# Mutating a minibinder against a Campylobacterales DNA-binding protein

The target is a DNA-binding protein from Campylobacterales, or possibly one domain of it: MEISDIFNILHNAVESQQNGKKISHKEMATRLGVSMRTYQDWRIGNSKPQVVTAIFAMLGALEEDDLVRVVKKITKKAGK

The starting minibinder is: SLSSRVKERLIRAFERTGIFTREDAEALILVFDLVRAGDPRRARRVAREHVRKLRREGRGPAANLQ

Predicted structure:
């Protein structure tokens, strides 16, 4: 299990909560308080300690149903 | 909820990254466990509280996902 897998599952879930309208990577980076380069690094697996706060922030920003779906995906992947 | 064996395996995997502290890993597993126990509202609250803790410790940027 890679940190980038968790990050990308969460990213996709937060993105989809916008009523089907995708949030740009730049907008996501802005909301997370990091540069676009840092955000893209997290997407490809070049994770730094700052990503921990972002992961929890995304978990806290999901609607309950979306949180349930995301956790199921993460724990299934981790169980392999 | 998650079995004790699964929880231990996940905690070790997160600690191996060198990015998660033991406390971070435990908070994450609690979020997962609460969701699987049917309490996603409390799980979300745990995640939000952990962000506040990390910010008080100077760990990570200002997150604004509201």
């Amino acid at each position: 299990m890679e940190i980038s897998d968790i990050f990308n599952i969460l990213h996709n879930a937060v993105e989809s909560q916008q009523n089907g309208k995708k949030i740009s990577h730049k907008e996501m980076a802005t909301r997370l308080g990091v540069s676009m380069r840092t955000y893209q690094d997290w997407r490809i697996g070049n994770s730094k300690p700052q990503v921990v706060t972002a992961i929890f922030a995304m978990l806290g920003a999901l609607e309950e149903d979306d949180l349930v779906r995301v956790v199921k995906k993460i724990t299934k992947k981790a169980g392999k | 909820s998650l079995s004790s064996r699964v929880k231990e395996r996940l905690i070790r995997a997160f600690e191996r990254t060198g990015i998660f502290t033991r406390e971070d890993a435990e908070a994450l597993i609690l979020v997962f466990d609460l969701v699987r126990a049917g309490d996603p509202r409390r799980a979300r609250r745990v995640a939000r509280e952990h962000v506040r803790k990390l910010r008080r410790e100077g760990r990570g940027p200002a997150a604004n996902l509201q």

All structures here are predicted, and every verdict on binding is computed from them rather than measured.

Round 1. The binder takes F14→L + R59→L + A62→Q. F14 rests on target M1 and I6, R59's backbone hydrogen-bonds to target T53, and A62 grazes target R31 to G33. The variant is predicted to keep roughly its affinity, so the starting design remains the current lead. Both leucines only brush the target and Q62 finds no steady partner, suggesting that the original contacts are dispensable here.

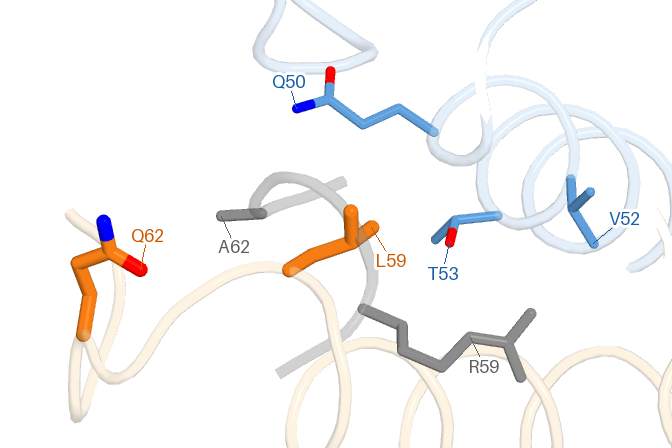
R59→L + A62→Q near target Q50, V52 and T53, with old side chains gray, new ones orange and target residues blue. The close-ups each come from a single predicted structure, whose polar contacts are dashed; the text goes by what most predictions agree on, which may be fewer bonds.

Round 2. In L28→K + R44→L, the original L28 lies against target F56, while R44 touches target G60, hydrogen-bonds to the L62 backbone and pairs with E64. The variant is predicted to bind far less avidly than the current lead. No reliable complex emerges. Burying a lysine or losing the arginine's polar bonds could each explain this.

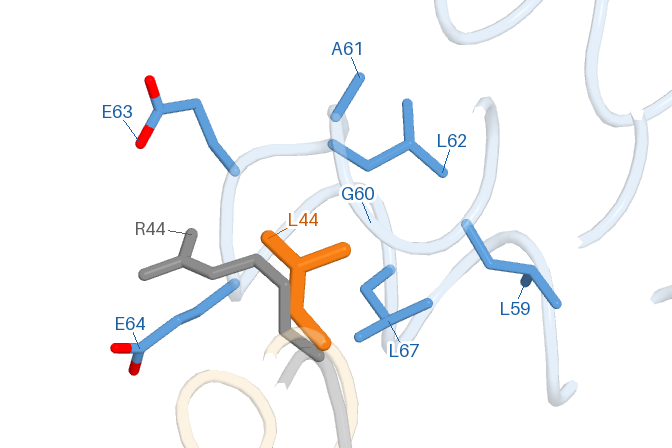
R44→L laid onto the earlier pose, near target G60, L62 and E64.

Round 3. Next is V35→L + L54→M. V35 nestles among target L67, V68 and V71, and L54 covers target V52 and T53. Predicted binding gets much worse. Both replacements keep those partners and M54 adds target F56, though binder R9 loses its hydrogen bond to the target's K80 backbone. The contacts do not readily explain so large a drop.

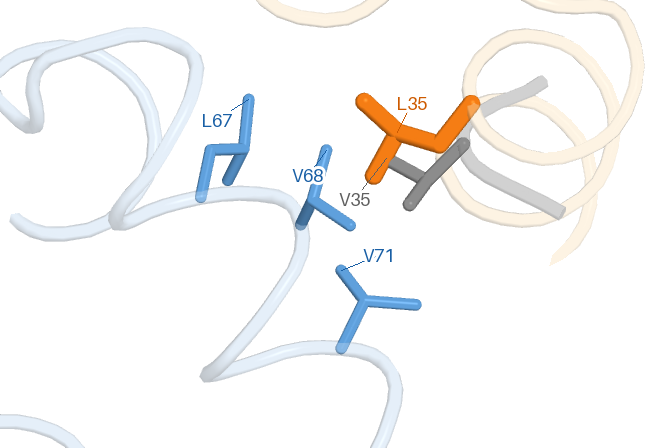
V35→L beside target L67, V68 and V71.

Round 4. F20→R + A27→D + P40→L changes residues touching the target at I3, V52 and I55 (F20), F56 (A27), and E64 and V68 (P40). The set is about neutral for modelled binding and is not kept. D27 and L40 retain their neighbours, while R20 disengages. Binder F14 and T17 now reach target I55, which may compensate.

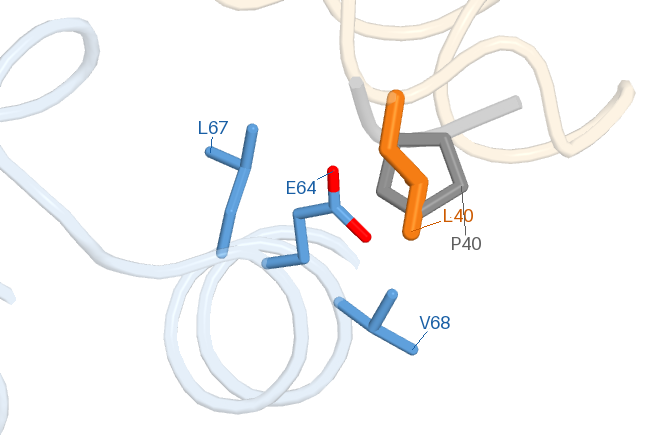
P40→L beside target E64, L67 and V68.

Round 5. V31→P + F32→W + V35→S alters the binder's second helix. V31 skims target L59, F32 lies on target V71, I74 and T75, and V35 meets target L67, V68 and V71. The variant loses much of its predicted affinity and cannot be placed with confidence. A helix-breaking proline, an oversized ring and a hydroxyl on a hydrophobic patch are all plausible causes.

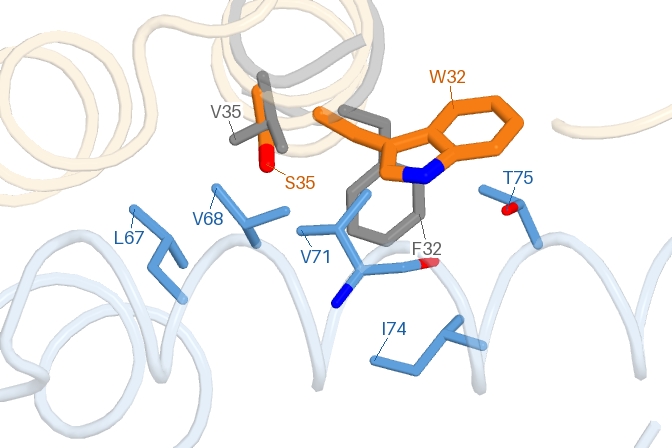
F32→W + V35→S laid onto the earlier pose, with target L67, V68, V71, I74 and T75.

Round 6. T17→Y + V35→I replaces a threonine touching target I3 and the valine against target L67, V68 and V71. The variant is expected to bind about as well as the current lead, which stays. Y17 adds target G45 and S47, hydrogen-bonding to the latter through its backbone. I35 keeps the valine's partners, perhaps fitting because it too branches at the beta carbon.

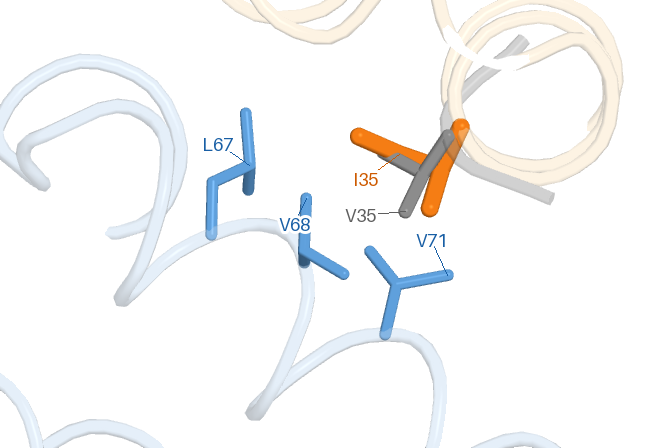
V35→I beside target L67, V68 and V71.

Round 7. F14→L + Q66→Y changes the ring on target M1 and I6 and the binder's last residue, which has no steady contact. Computed binding gets better, and this becomes the current lead. L14 leaves the interface, while Y66 settles on target G60 and A61. Such small residues plausibly offer a flat seat for a ring, although the tyrosine is not tested alone.

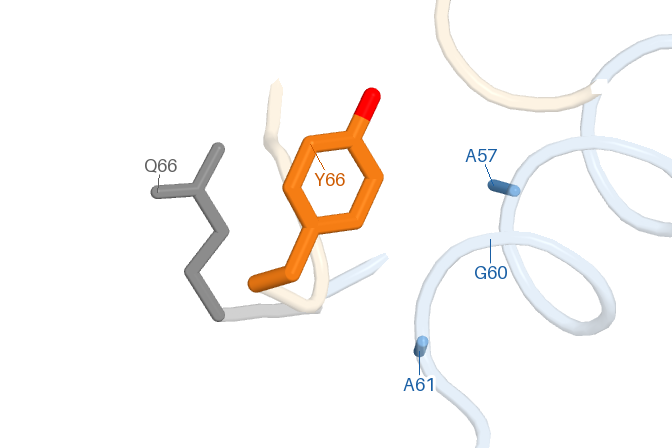
Q66→Y beside target A57, G60 and A61.

Round 8. In A13→K + L28→I, the original alanine just reaches target M1 and the leucine leans on target F56. The pair is roughly neutral for predicted binding and is not carried forward. Both new residues keep the same partners. The lysine probably stays largely in solvent, and isoleucine preserves a hydrophobic face toward the target's ring.

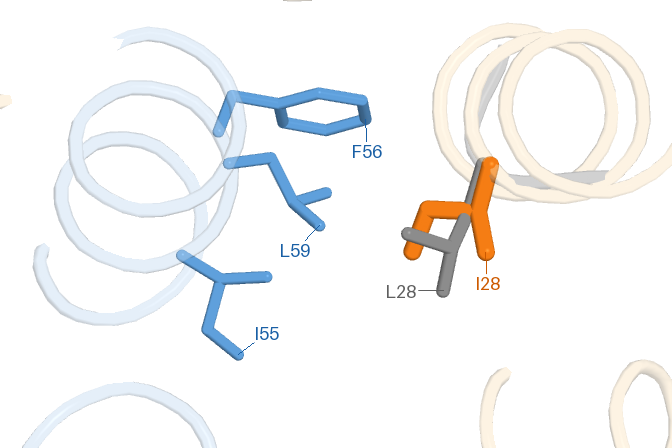
L28→I beside target I55, F56 and L59.

Round 9. L14→F + V35→L changes the disengaged L14 and the valine facing target L67, V68 and V71. The variant is predicted to lose affinity heavily. F14 meets target M1, I6 and I74, and L35 keeps the valine's neighbours. Since round 3 shares V35→L, leucine's shape is the suspect, although its own contacts reveal no defect.

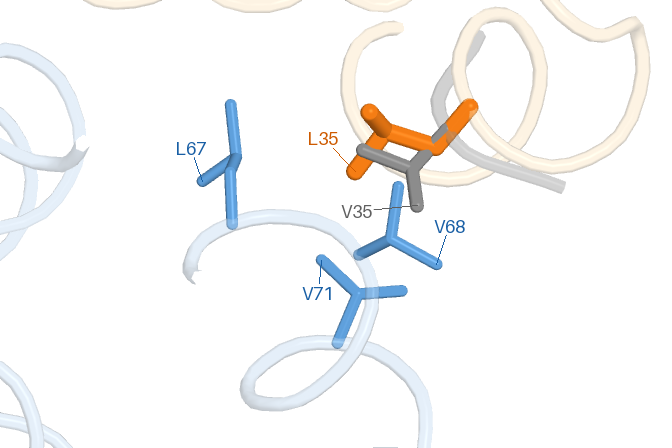
V35→L against target L67, V68 and V71.

Round 10. Now comes L14→F + I19→V + R36→M. L14 has no steady partner, loop residue I19 touches target K48, P49 and V52, and R36 grazes target T75. The variant is expected to bind more avidly than the current lead and replaces it. F14 contacts target M1, I6 and I74, V19 target I3 and V51, and M36 target K72. The binder's G18 backbone also hydrogen-bonds to target K48. A better-seated loop or less positive charge near target K72 may help; the effects cannot be separated.

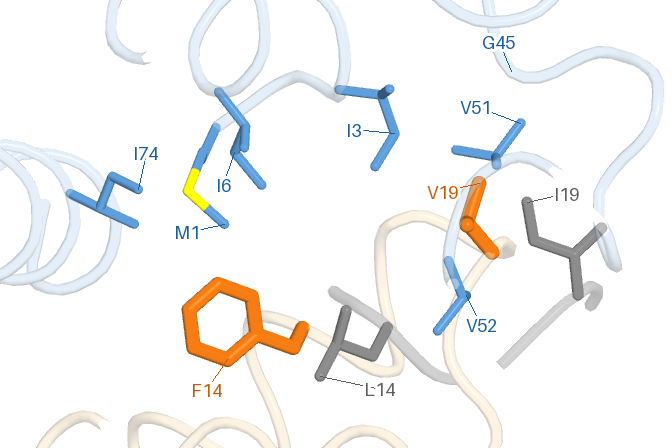
I19→V + L14→F among target M1, I3, I6, V51 and I74.

Round 11. A47→N + H50→R lies in the binder's third helix, where A47 lightly touches target F56, L59 and G60, and H50 rests on that same F56. Predicted binding gets better, giving a new current lead. Both replacements contact target F56, and N47 hydrogen-bonds to its backbone, which may fix the helix in place. The gain comes even though binder R44 loses its salt bridge to target E64.

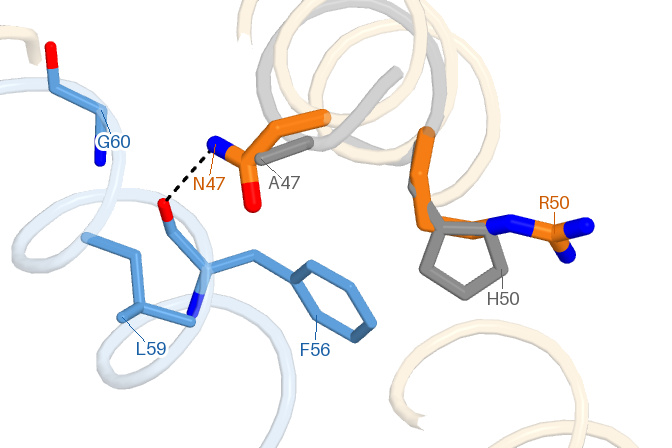
A47→N + H50→R beside target F56, L59 and G60.

Round 12. F14→W + N47→Y enlarges the ring on target M1, I6, I74 and A78 and replaces the asparagine bonded to target F56. The pair is strongly unfavorable for computed binding, and no dependable pose is found. Either larger side chain might crowd the interface, and the asparagine's hydrogen bond is presumably lost.

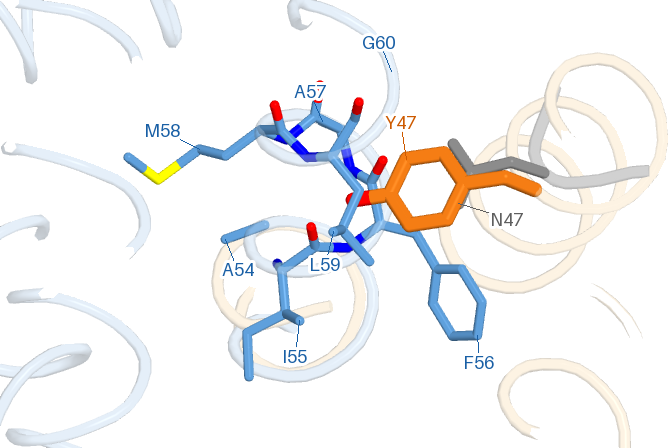
N47→Y laid onto the earlier pose, along target A54 to G60.

Round 13. In F20→V + V35→F + R44→I, F20 starts on target V52 and I55, and V35 on target L67, V68 and V71. R44 bonds to the target's L62 backbone and touches its E64 and L67. The variant suffers a large loss of predicted affinity, leaving its placement uncertain. Crowding at position 35 or losing the arginine's hydrogen bond could be responsible.

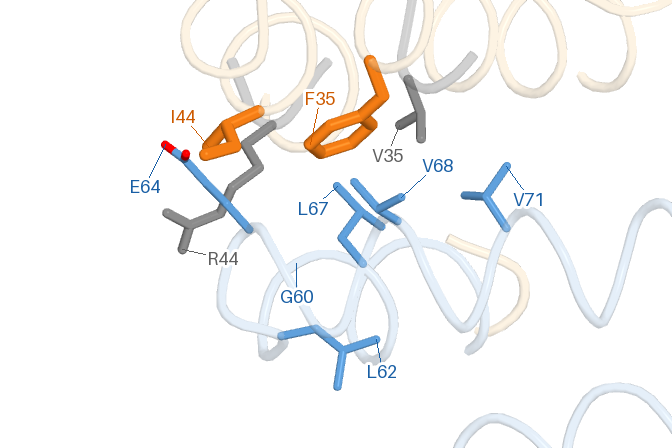
V35→F + R44→I laid onto the earlier pose, near target L62, E64, L67, V68 and V71.

Round 14. N47→F + Y66→E replaces the asparagine on target F56 and a tyrosine that now only brushes target R31. The variant is predicted to bind less avidly than the current lead. F47 spreads across target F56, L59, G60 and L67, while E66 has no steady contact. Broader packing may not repay the lost hydrogen bond, though the glutamate could also contribute.

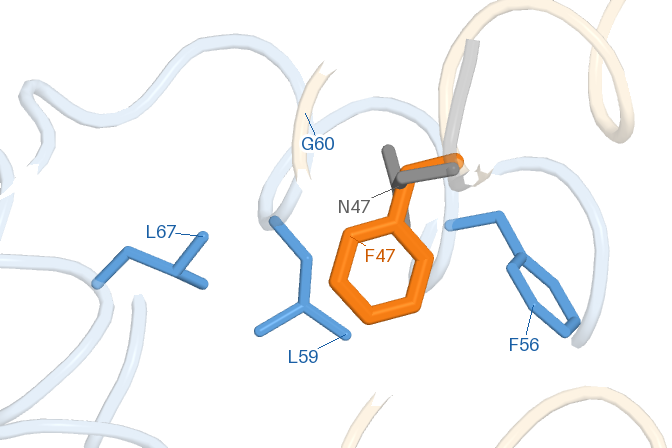
N47→F among target F56, L59, G60 and L67.

Round 15. F20→R + L65→F changes two loop residues, F20 on target V52 and I55, and L65 on target R31, L32 and A61. Modelled binding gets much worse. R20 disengages and F65 adds target M58, but the binder shifts and its L10 and F14 lose contacts. F20→R is tolerated in round 4, on a different background, so the bulkier F65 may be what displaces it.

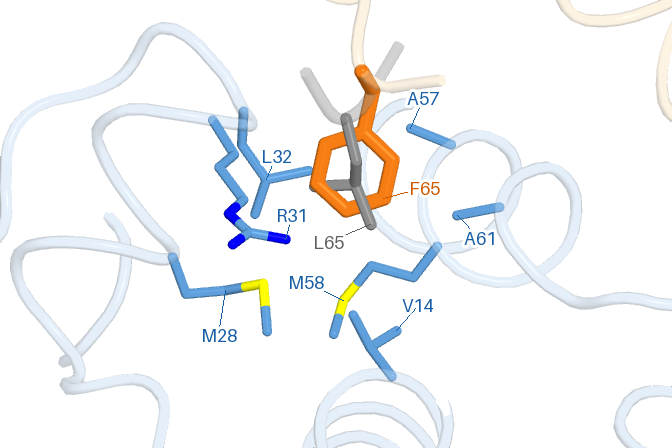
L65→F among target R31, L32, M58 and A61.

Round 16. D24→P + V31→E returns to the second helix, where D24 meets target V52 and V31 skims target F56. The pair is highly unfavorable for predicted binding, with no trustworthy complex to inspect. Proline may distort the helix, or glutamate may bring an unpaired charge into hydrophobic surroundings.

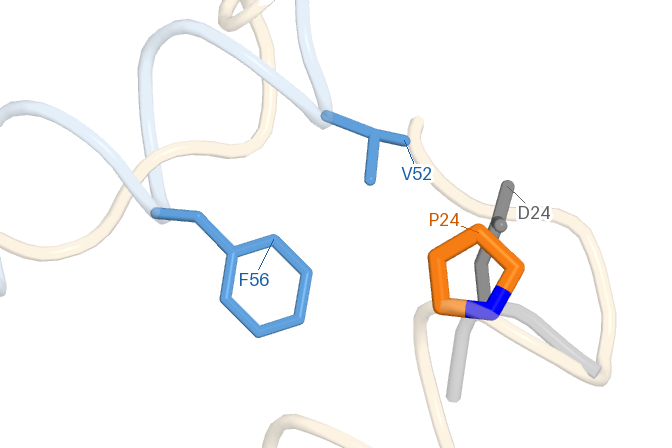
D24→P laid onto the earlier pose, near target V52 and F56.

Round 17. V35→A + V51→A shortens the valine on target L67, V68 and V71 and the one on target F56. The variant is computed to lose affinity sharply and has no well-defined binding mode. Alanine suits a helix, so the likelier problem is hydrophobic space left unfilled at one or both sites.

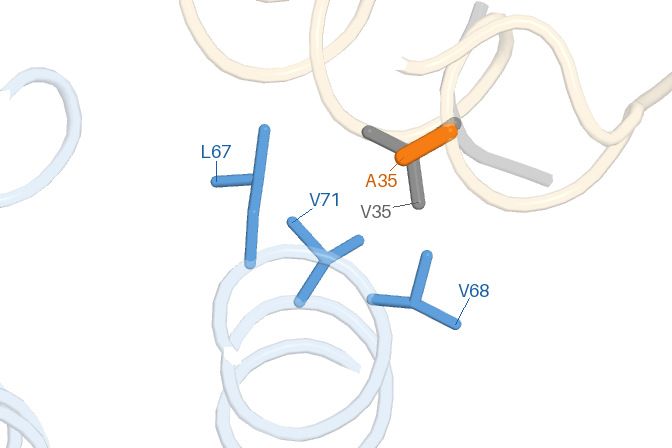
V35→A laid onto the earlier pose, beside target L67, V68 and V71.

Round 18. A27→E + L28→I changes neighbours facing target F56, which A27 grazes and L28 presses against. The variant is expected to bind far less avidly than the current lead, and its pose is unresolved. Aspartate at 27 and isoleucine at 28 are each tolerated earlier, so the cause is unclear. Glutamate's extra length or the changed surroundings of target F56 since round 11 may matter.

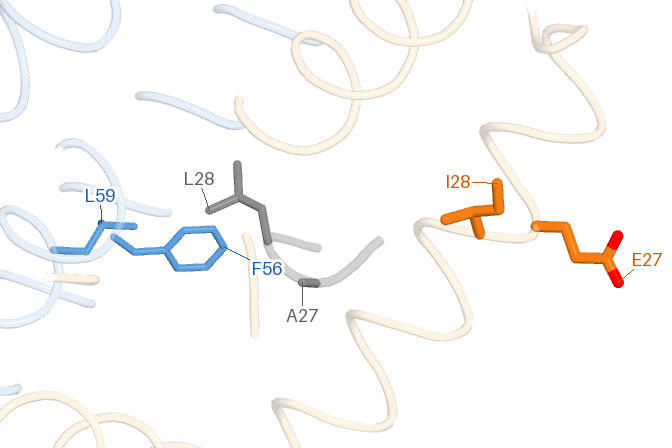
A27→E + L28→I laid onto the earlier pose, near target F56 and L59.

Round 19. In F14→Y + V35→W, the original ring touches target M1, I6, I74 and A78, and the valine target L67, V68 and V71. Predicted binding gets far worse, and no convincing pose remains. Tryptophan probably overfills the valine's site, although a cost from the tyrosine's hydroxyl cannot be excluded.

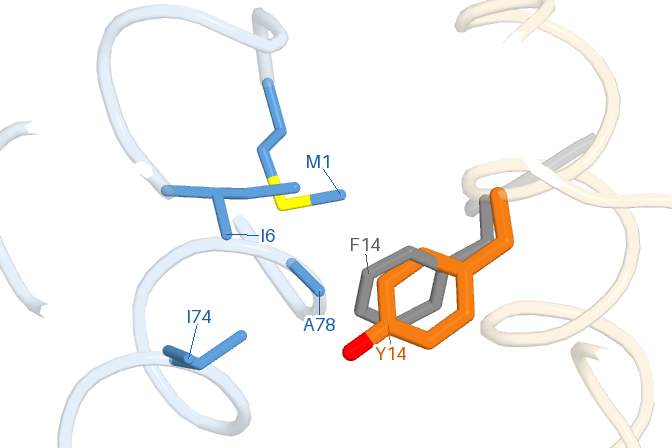
F14→Y laid onto the earlier pose, among target M1, I6, I74 and A78.

The best design overall comes from round 11 and carries I19→V + R36→M + A47→N + H50→R + Q66→Y. Its interface is confidently modelled, and it is predicted to bind far better than the start.

Its sequence is: SLSSRVKERLIRAFERTGVFTREDAEALILVFDLVMAGDPRRARRVNRERVRKLRREGRGPAANLY

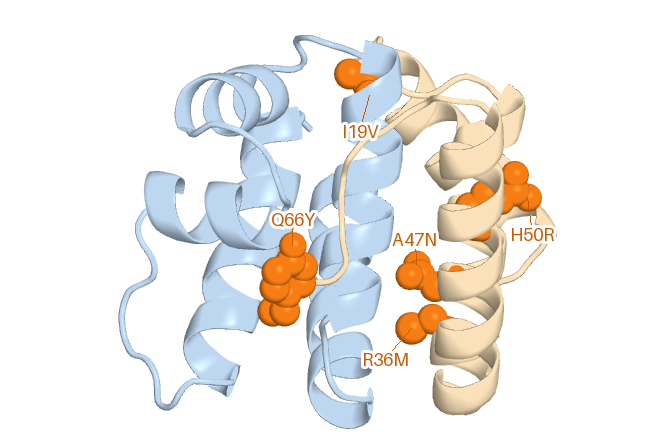
The final complex, with the target pale blue, the binder pale orange and side chains that differ from the start as orange spheres.

The predictions favor a binder that covers this target's hydrophobic helical faces with closely sized side chains, though each preference is inferred from combined mutations. Target F56 is central, surrounded by binder L28, N47, R50, V51 and L54. At binder position 47, a small polar residue able to bond to the target backbone appears preferable to an aromatic ring. Target L67, V68 and V71 appear to want a beta-branched residue at binder position 35: valine or isoleucine is accommodated, whereas every variant with alanine, serine, leucine, phenylalanine or tryptophan fares far worse.

Around this core, the favored binder keeps hydrophobic F32 and M36 on target V71 and its neighbours, and R44 bonded to the target's L62 backbone; the salt bridge to target E64 seems dispensable. Binder position 14 accepts phenylalanine or leucine, while V19 and L65 supply modest aliphatic groups from the loops. The predictions argue against prolines in the second helix, new charges at binder positions 28 or 31, and extra bulk at 14, 47 or 65, even where it reaches more of the target.